# A nanobody against the cysteine loop of YtxJ

A lone cysteine marks this site on YtxJ, a bacillithiol system protein from Carboxydocella. It lies in a short loop leading from a strand into a helix.

Target sequence: MGKFIDVMQVEELEEILRQGGKKLFFKHSATCPISARAHQEVEQWLAERGPEQVVYRIVVQAARPVSNRLAEVSGVAHASPQVLWLDGTSPLWHTSHGQITRANLQAHIN

Starting nanobody: EVQLVESGGGVVQPGGSLRLSCAASGSISGIYFLAWYRQAPGKQRELVALIIRGIGPLSADSVKGRFTISRVNAKDTVYLQMNSLRPEDTALYYCYMNDIRGDVVKEYWGQGTLVTVSS

The two are predicted to dock like this:
Amino acid sequence: MGKFIDVMQVEELEEILRQGGKKLFFKHSATCPISARAHQEVEQWLAERGPEQVVYRIVVQAARPVSNRLAEVSGVAHASPQVLWLDGTSPLWHTSHGQITRANLQAHIN
Amino acid sequence: EVQLVESGGGVVQPGGSLRLSCAASGSISGIYFLAWYRQAPGKQRELVALIIRGIGPLSADSVKGRFTISRVNAKDTVYLQMNSLRPEDTALYYCYMNDIRGDVVKEYWGQGTLVTVSS
């Protein structure tokens, strides 16, 4: 199954982006019921993916600067919960709130 | 209704350690988000460490490697282990919990316990 990697510092985000290639990010809010449901959807999707699948998780309460930097470099306005699938800094796909579902992840992330 | 009572604060020298406790009046096994926050005089309250259901423990960058949150469900208690304390850690420390069920969020705050780091 795939895994989450928590991104806690801006420098960590910058290094991930410098690696290039397609990266999947998930912004999560610990105080938001919609985000709690979205997190469950991402977990269910990850359980069906191979061990190489990574979701870079940004818990906004703990990593606000990372969340802000990701919005800045991608040009995608902040939301939480939010999924961003980037190639480098270019968004290939993004969605938020109730649209974060196992089915939508399955349909867009290959 | 859950009430939170912090304890374990006090005066300690730089480099020292403290363990804060947060006793809950009810079961914490179903709690979604557990956290310690702190507020220094004249500053905004800031997160220090957290546990979310299925996530963590995580510590804020300012205390990474020095502070660790933990929970013992059997005791309905959350802890903050504080090591290598520095004067800038001086603050009132608050325990926080929330319970998310469907669209309803219930939040609980403790009254705070004071930590003073000074020589």

All structures and outcomes here were computed, and none was measured at the bench. Numbering runs sequentially along each chain, without an antibody scheme.

At the start, the nanobody's CDR1 and CDR3 met the target's A30–T31–C32–P33 stretch and the helix beyond it. CDR2 lay against the target's strands, and framework residues reached target Q9, E12 and A62.

## Round 1: position 105

Changing V to K at position 105, in CDR3, sent computed binding down. The valine had packed against target P33, whereas the lysine lay along target T31 and hydrogen-bonded to its backbone. Here the new bond apparently did not repay the lost nonpolar contact, and the starting design stayed.

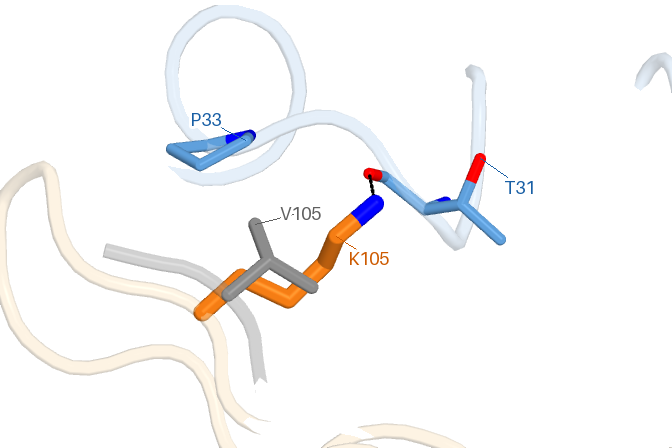
V to K at position 105 near target T31 and P33, with the old side chain gray, the new one orange and target residues blue. Here and below, any dashes link polar atoms that lie close in one sampled model; a bond that most other predictions lack is treated as absent in the text.

## Round 2: positions 100 and 105

With I to M at position 100 and V to K at position 105, computed binding fell sharply. The methionine kept the isoleucine's contacts with target T31 and P33 and added C32, while the lysine behaved as before. Binder L47 gained target Q61, but binder Y32 lost target A30. Since the lysine alone had cost less, the longer, more flexible methionine probably deepened the loss.

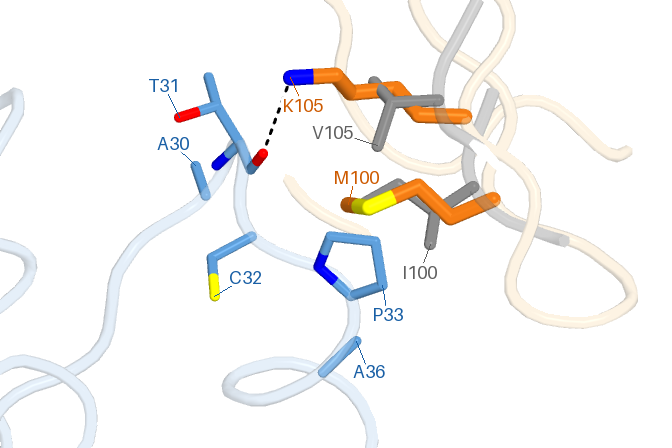
I to M at position 100 and V to K at position 105, beside target T31, C32 and P33.

## Round 3: position 33

Computed binding went up with F to M at position 33, in CDR1. The ring had covered target A30 and T31. The methionine touched only A30, while binder L58 gained target V59. A slimmer, pliable side chain may have let the surfaces settle together, and this became the best design so far.

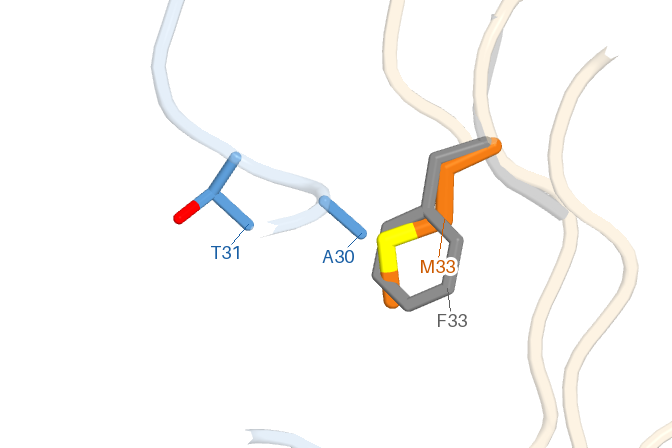
F to M at position 33, beside target A30 and T31.

## Round 4: positions 32 and 52

Pairing Y to I at position 32 with I to L at position 52 brought a large drop in computed binding. The tyrosine had hydrogen-bonded to target H28 and packed against A30 and A36, while binder I52 had touched target A30 and V59. The variant could not be placed reliably, and neither change could be blamed alone.

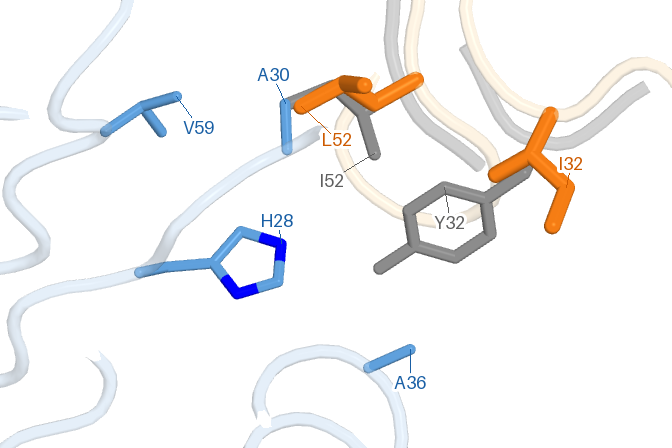
Y to I at position 32 and I to L at position 52, among target H28, A30, A36 and V59.

## Round 5: position 55

I to M at position 55, in CDR2, left computed binding about level. The isoleucine had rested against target H39 and R57, and the methionine kept only R57. Losing the histidine contact seemed to cost little, but nothing was gained and the isoleucine stayed.

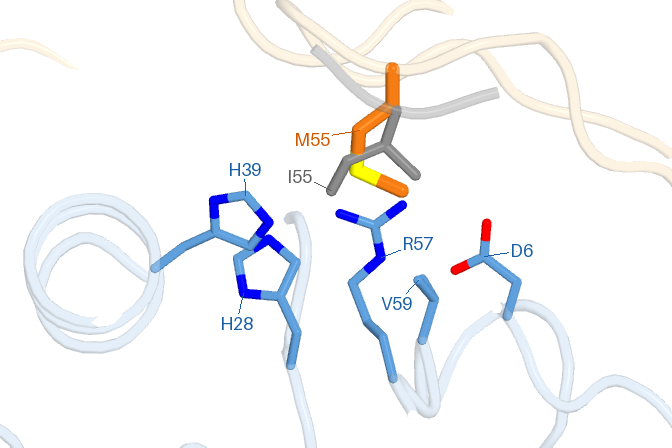
I to M at position 55, near target H39 and R57.

## Round 6: positions 32 and 33

Computed binding went far down after Y to L at position 32 and M to R at position 33, and no dependable pose emerged. Leucine could not supply the tyrosine's hydrogen bond to target H28, and arginine brought a charge where methionine had touched nonpolar target A30. Either could have done the damage.

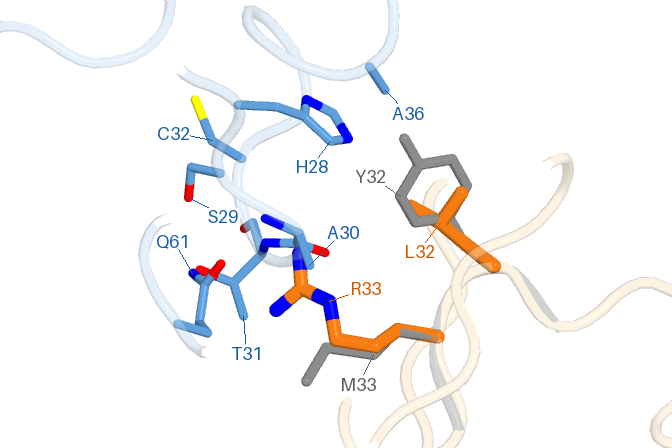
Y to L at position 32 and M to R at position 33, laid onto the earlier design's pose near target H28, A30 and A36.

## Round 7: position 32

Y to F at position 32, made alone, also lowered computed binding steeply and left the pose uncertain. The ring that had packed against target A30 and A36 remained, and only the hydroxyl was removed. This pointed to the hydrogen bond with target H28 as an anchor, one that isoleucine and leucine could not offer either.

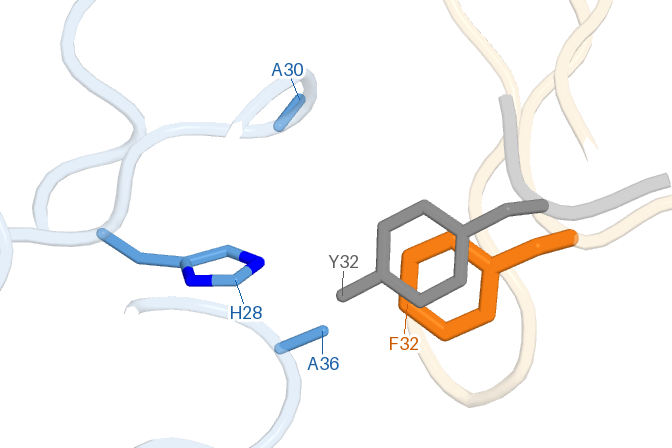
Y to F at position 32, near target H28, A30 and A36.

## Round 8: position 104

Computed binding hardly moved with V to T at position 104, in CDR3. The valine had made no lasting target contact, and the similarly shaped threonine only grazed target P33, so its hydroxyl probably had little to do. The change was not kept.

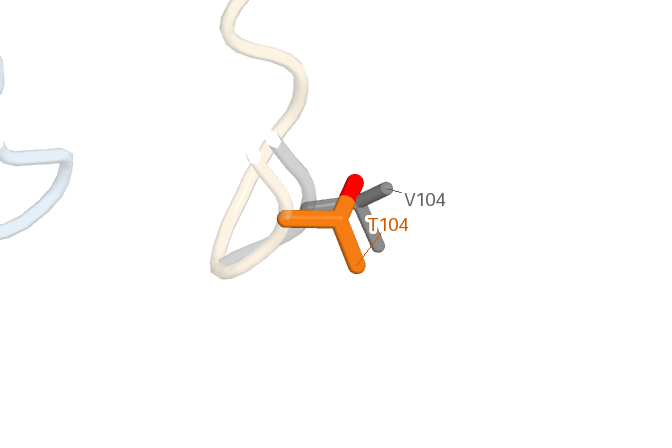
V to T at position 104, with no target residue close enough to be drawn.

## Round 9: position 55

I to R at position 55 drove computed binding far down, with no trustworthy placement on the target. The isoleucine had lain against target H39 and R57, so the change plausibly brought two positive charges together.

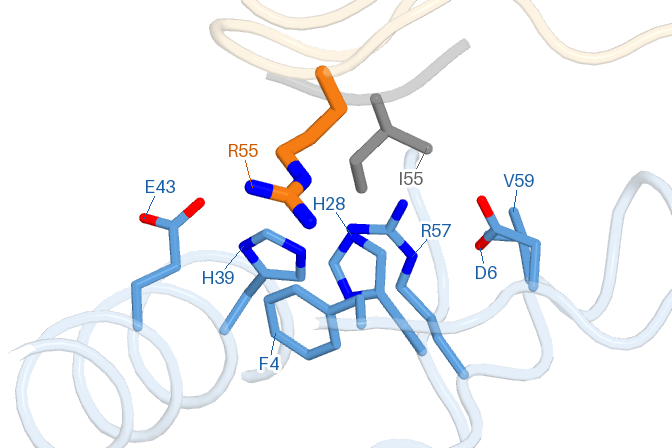
I to R at position 55, with target H39, R57 and their neighbors.

## Round 10: position 98

A large fall in computed binding followed N to V at position 98, in CDR3. The asparagine had hydrogen-bonded to the backbone of target A30, whereas the valine merely brushed target T31. A nonpolar side chain likely left that backbone group without a partner.

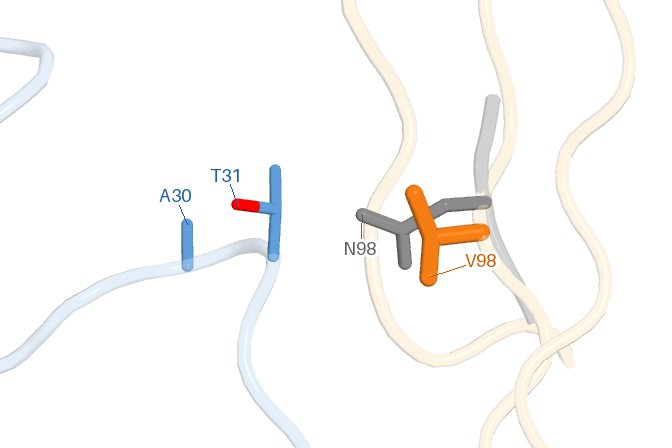
N to V at position 98, beside target A30 and T31.

## Round 11: position 55

I to L at position 55 cut computed binding heavily. The leucine kept target R57 and lost H39, and binder I100 lost target T31. Methionine had given up H39 harmlessly, so that loss could not explain the fall. Leucine's different branching may have shifted the fit, though the contacts left this unsettled.

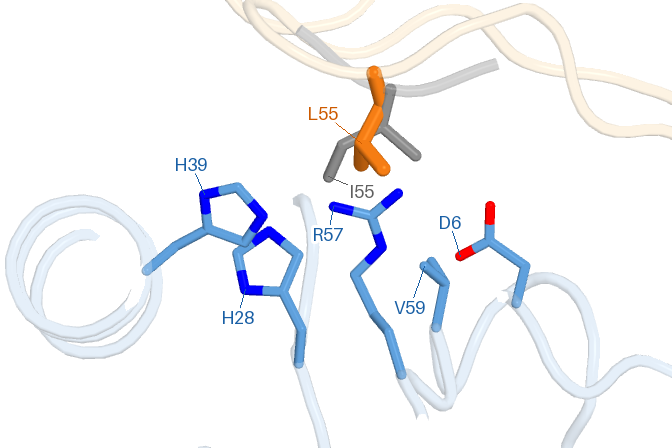
I to L at position 55, near target H39, R57 and V59.

## Round 12: position 96

Y to V at position 96 took computed binding down. The tyrosine had only skimmed target T31, and the valine made no persistent contact. Binder M33 gained T31, but binder N98 lost its hydrogen bond to the backbone of target A30. The ring may therefore have helped hold CDR3 in position, and it was retained.

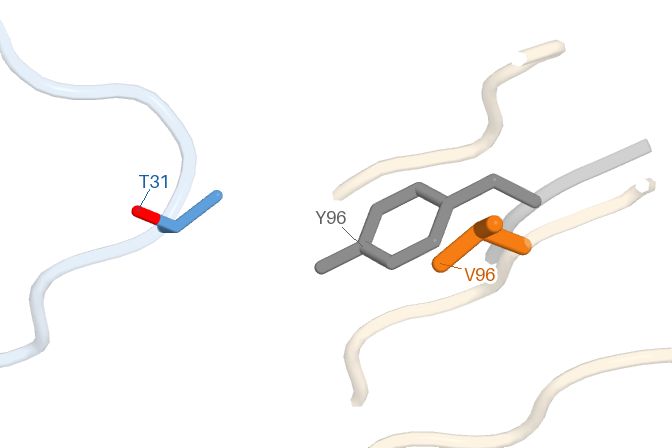
Y to V at position 96, near target T31.

## Round 13: positions 52 and 105

I to V at position 52, together with V to K at position 105, raised computed binding. The smaller V52 kept target A30 and released V59, which binder I55 picked up. K105 again traded target P33 for a hydrogen bond to the T31 backbone, and binder M33 and Y96 now packed against T31.

The lysine had been unfavorable in the starting design, so its effect may have depended on M33 or V52. The valine was never tried alone, and neither change could take sole credit. Both entered the best design so far.

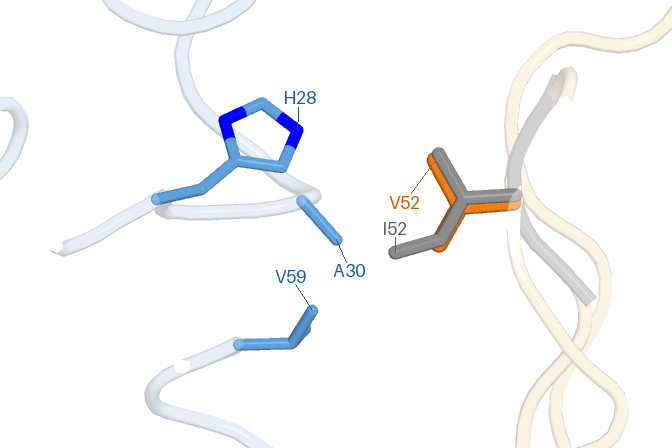
I to V at position 52, near target H28, A30 and V59.

## Round 14: position 33

Computed binding dropped a long way with M to F at position 33, a return to the original residue. Both side chains touched target A30 and T31, but with the ring, binder L58 lost target V59. This mirrored round 3, suggesting that methionine helped by allowing a better fit elsewhere.

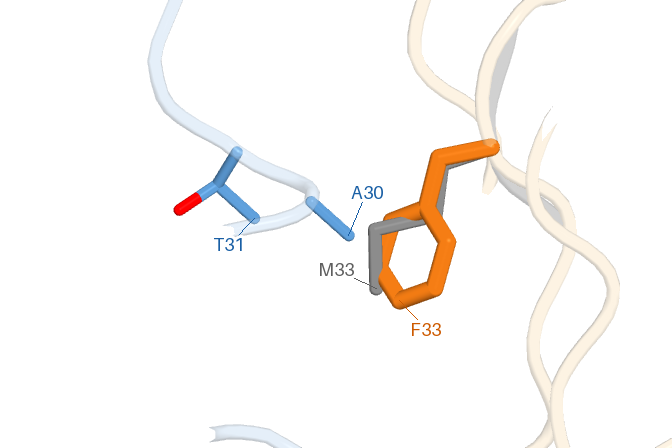
M to F at position 33, beside target A30 and T31.

## Round 15: positions 50 and 58

L to D at position 50 and L to V at position 58 pushed computed binding sharply down, leaving no credible pose. Binder L50 had covered target A62, and binder L58 had covered target M8 and V59. A charge against alanine and a shorter reach toward that greasy patch were both plausible causes.

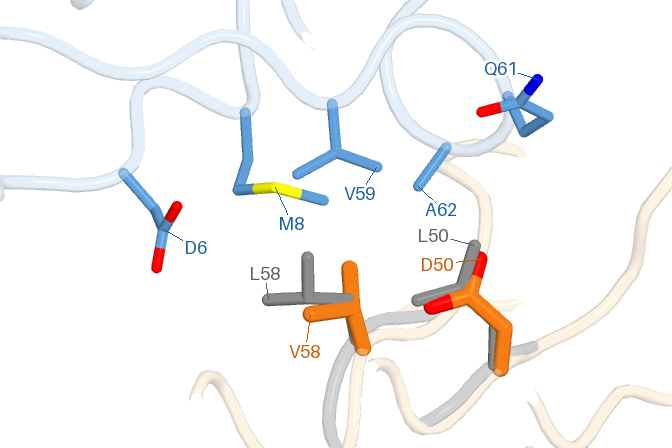
L to D at position 50 and L to V at position 58, laid onto the earlier design's pose near target M8, V59 and A62.

## Round 16: positions 100 and 105

After I to G at position 100 and K to Y at position 105, computed binding went far down and the placement became unreliable. Glycine removed the side chain that had packed against target T31 and P33, while tyrosine replaced the lysine bonded to the T31 backbone. Their separate effects remained unknown.

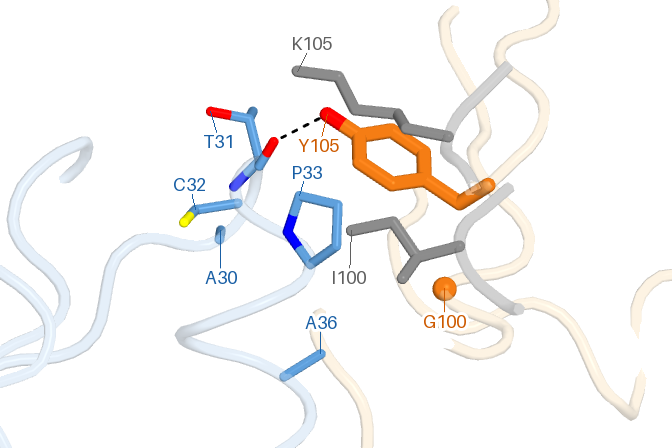
I to G at position 100 and K to Y at position 105, around target T31, C32 and P33.

## What this target wants

The best design overall came from round 13 and carried F to M at position 33, I to V at position 52 and V to K at position 105. Its computed binding was above that of the start, and its interface was confidently predicted.

Final nanobody: EVQLVESGGGVVQPGGSLRLSCAASGSISGIYMLAWYRQAPGKQRELVALIVRGIGPLSADSVKGRFTISRVNAKDTVYLQMNSLRPEDTALYYCYMNDIRGDVKKEYWGQGTLVTVSS

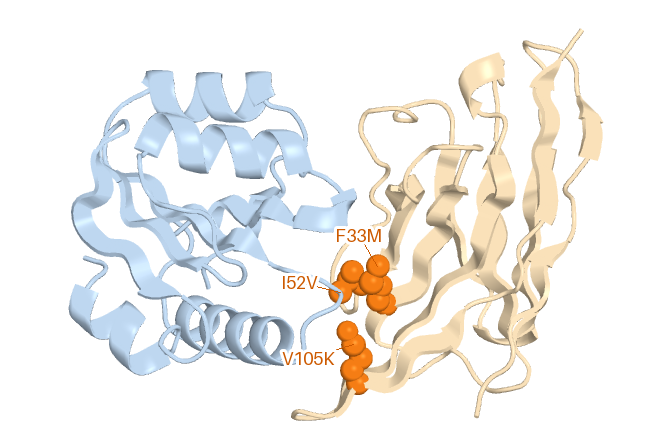
The whole final complex, with the target pale blue, the binder pale orange and the side chains that differ from the start as orange spheres.

The predictions favored precise polar anchors: binder Y32 bonded to target H28, and binder N98 to the backbone of target A30, perhaps braced by binder Y96. Around these they favored modest nonpolar side chains, with flexible M33 and small V52 against target A30, and I100 against target T31 and P33. Binder I55, for which methionine was tolerated, covered target H39, R57 and V59, while binder L50 and L58 covered target A62, M8 and V59. Binder K105 was favored only alongside M33 and V52.

The predictions argued against removing either anchor, restoring phenylalanine at binder position 33, or placing arginine or leucine at position 55. More tentatively, because these came in pairs, they disfavored charges against the target's alanines and lengthening or stripping the side chain at position 100.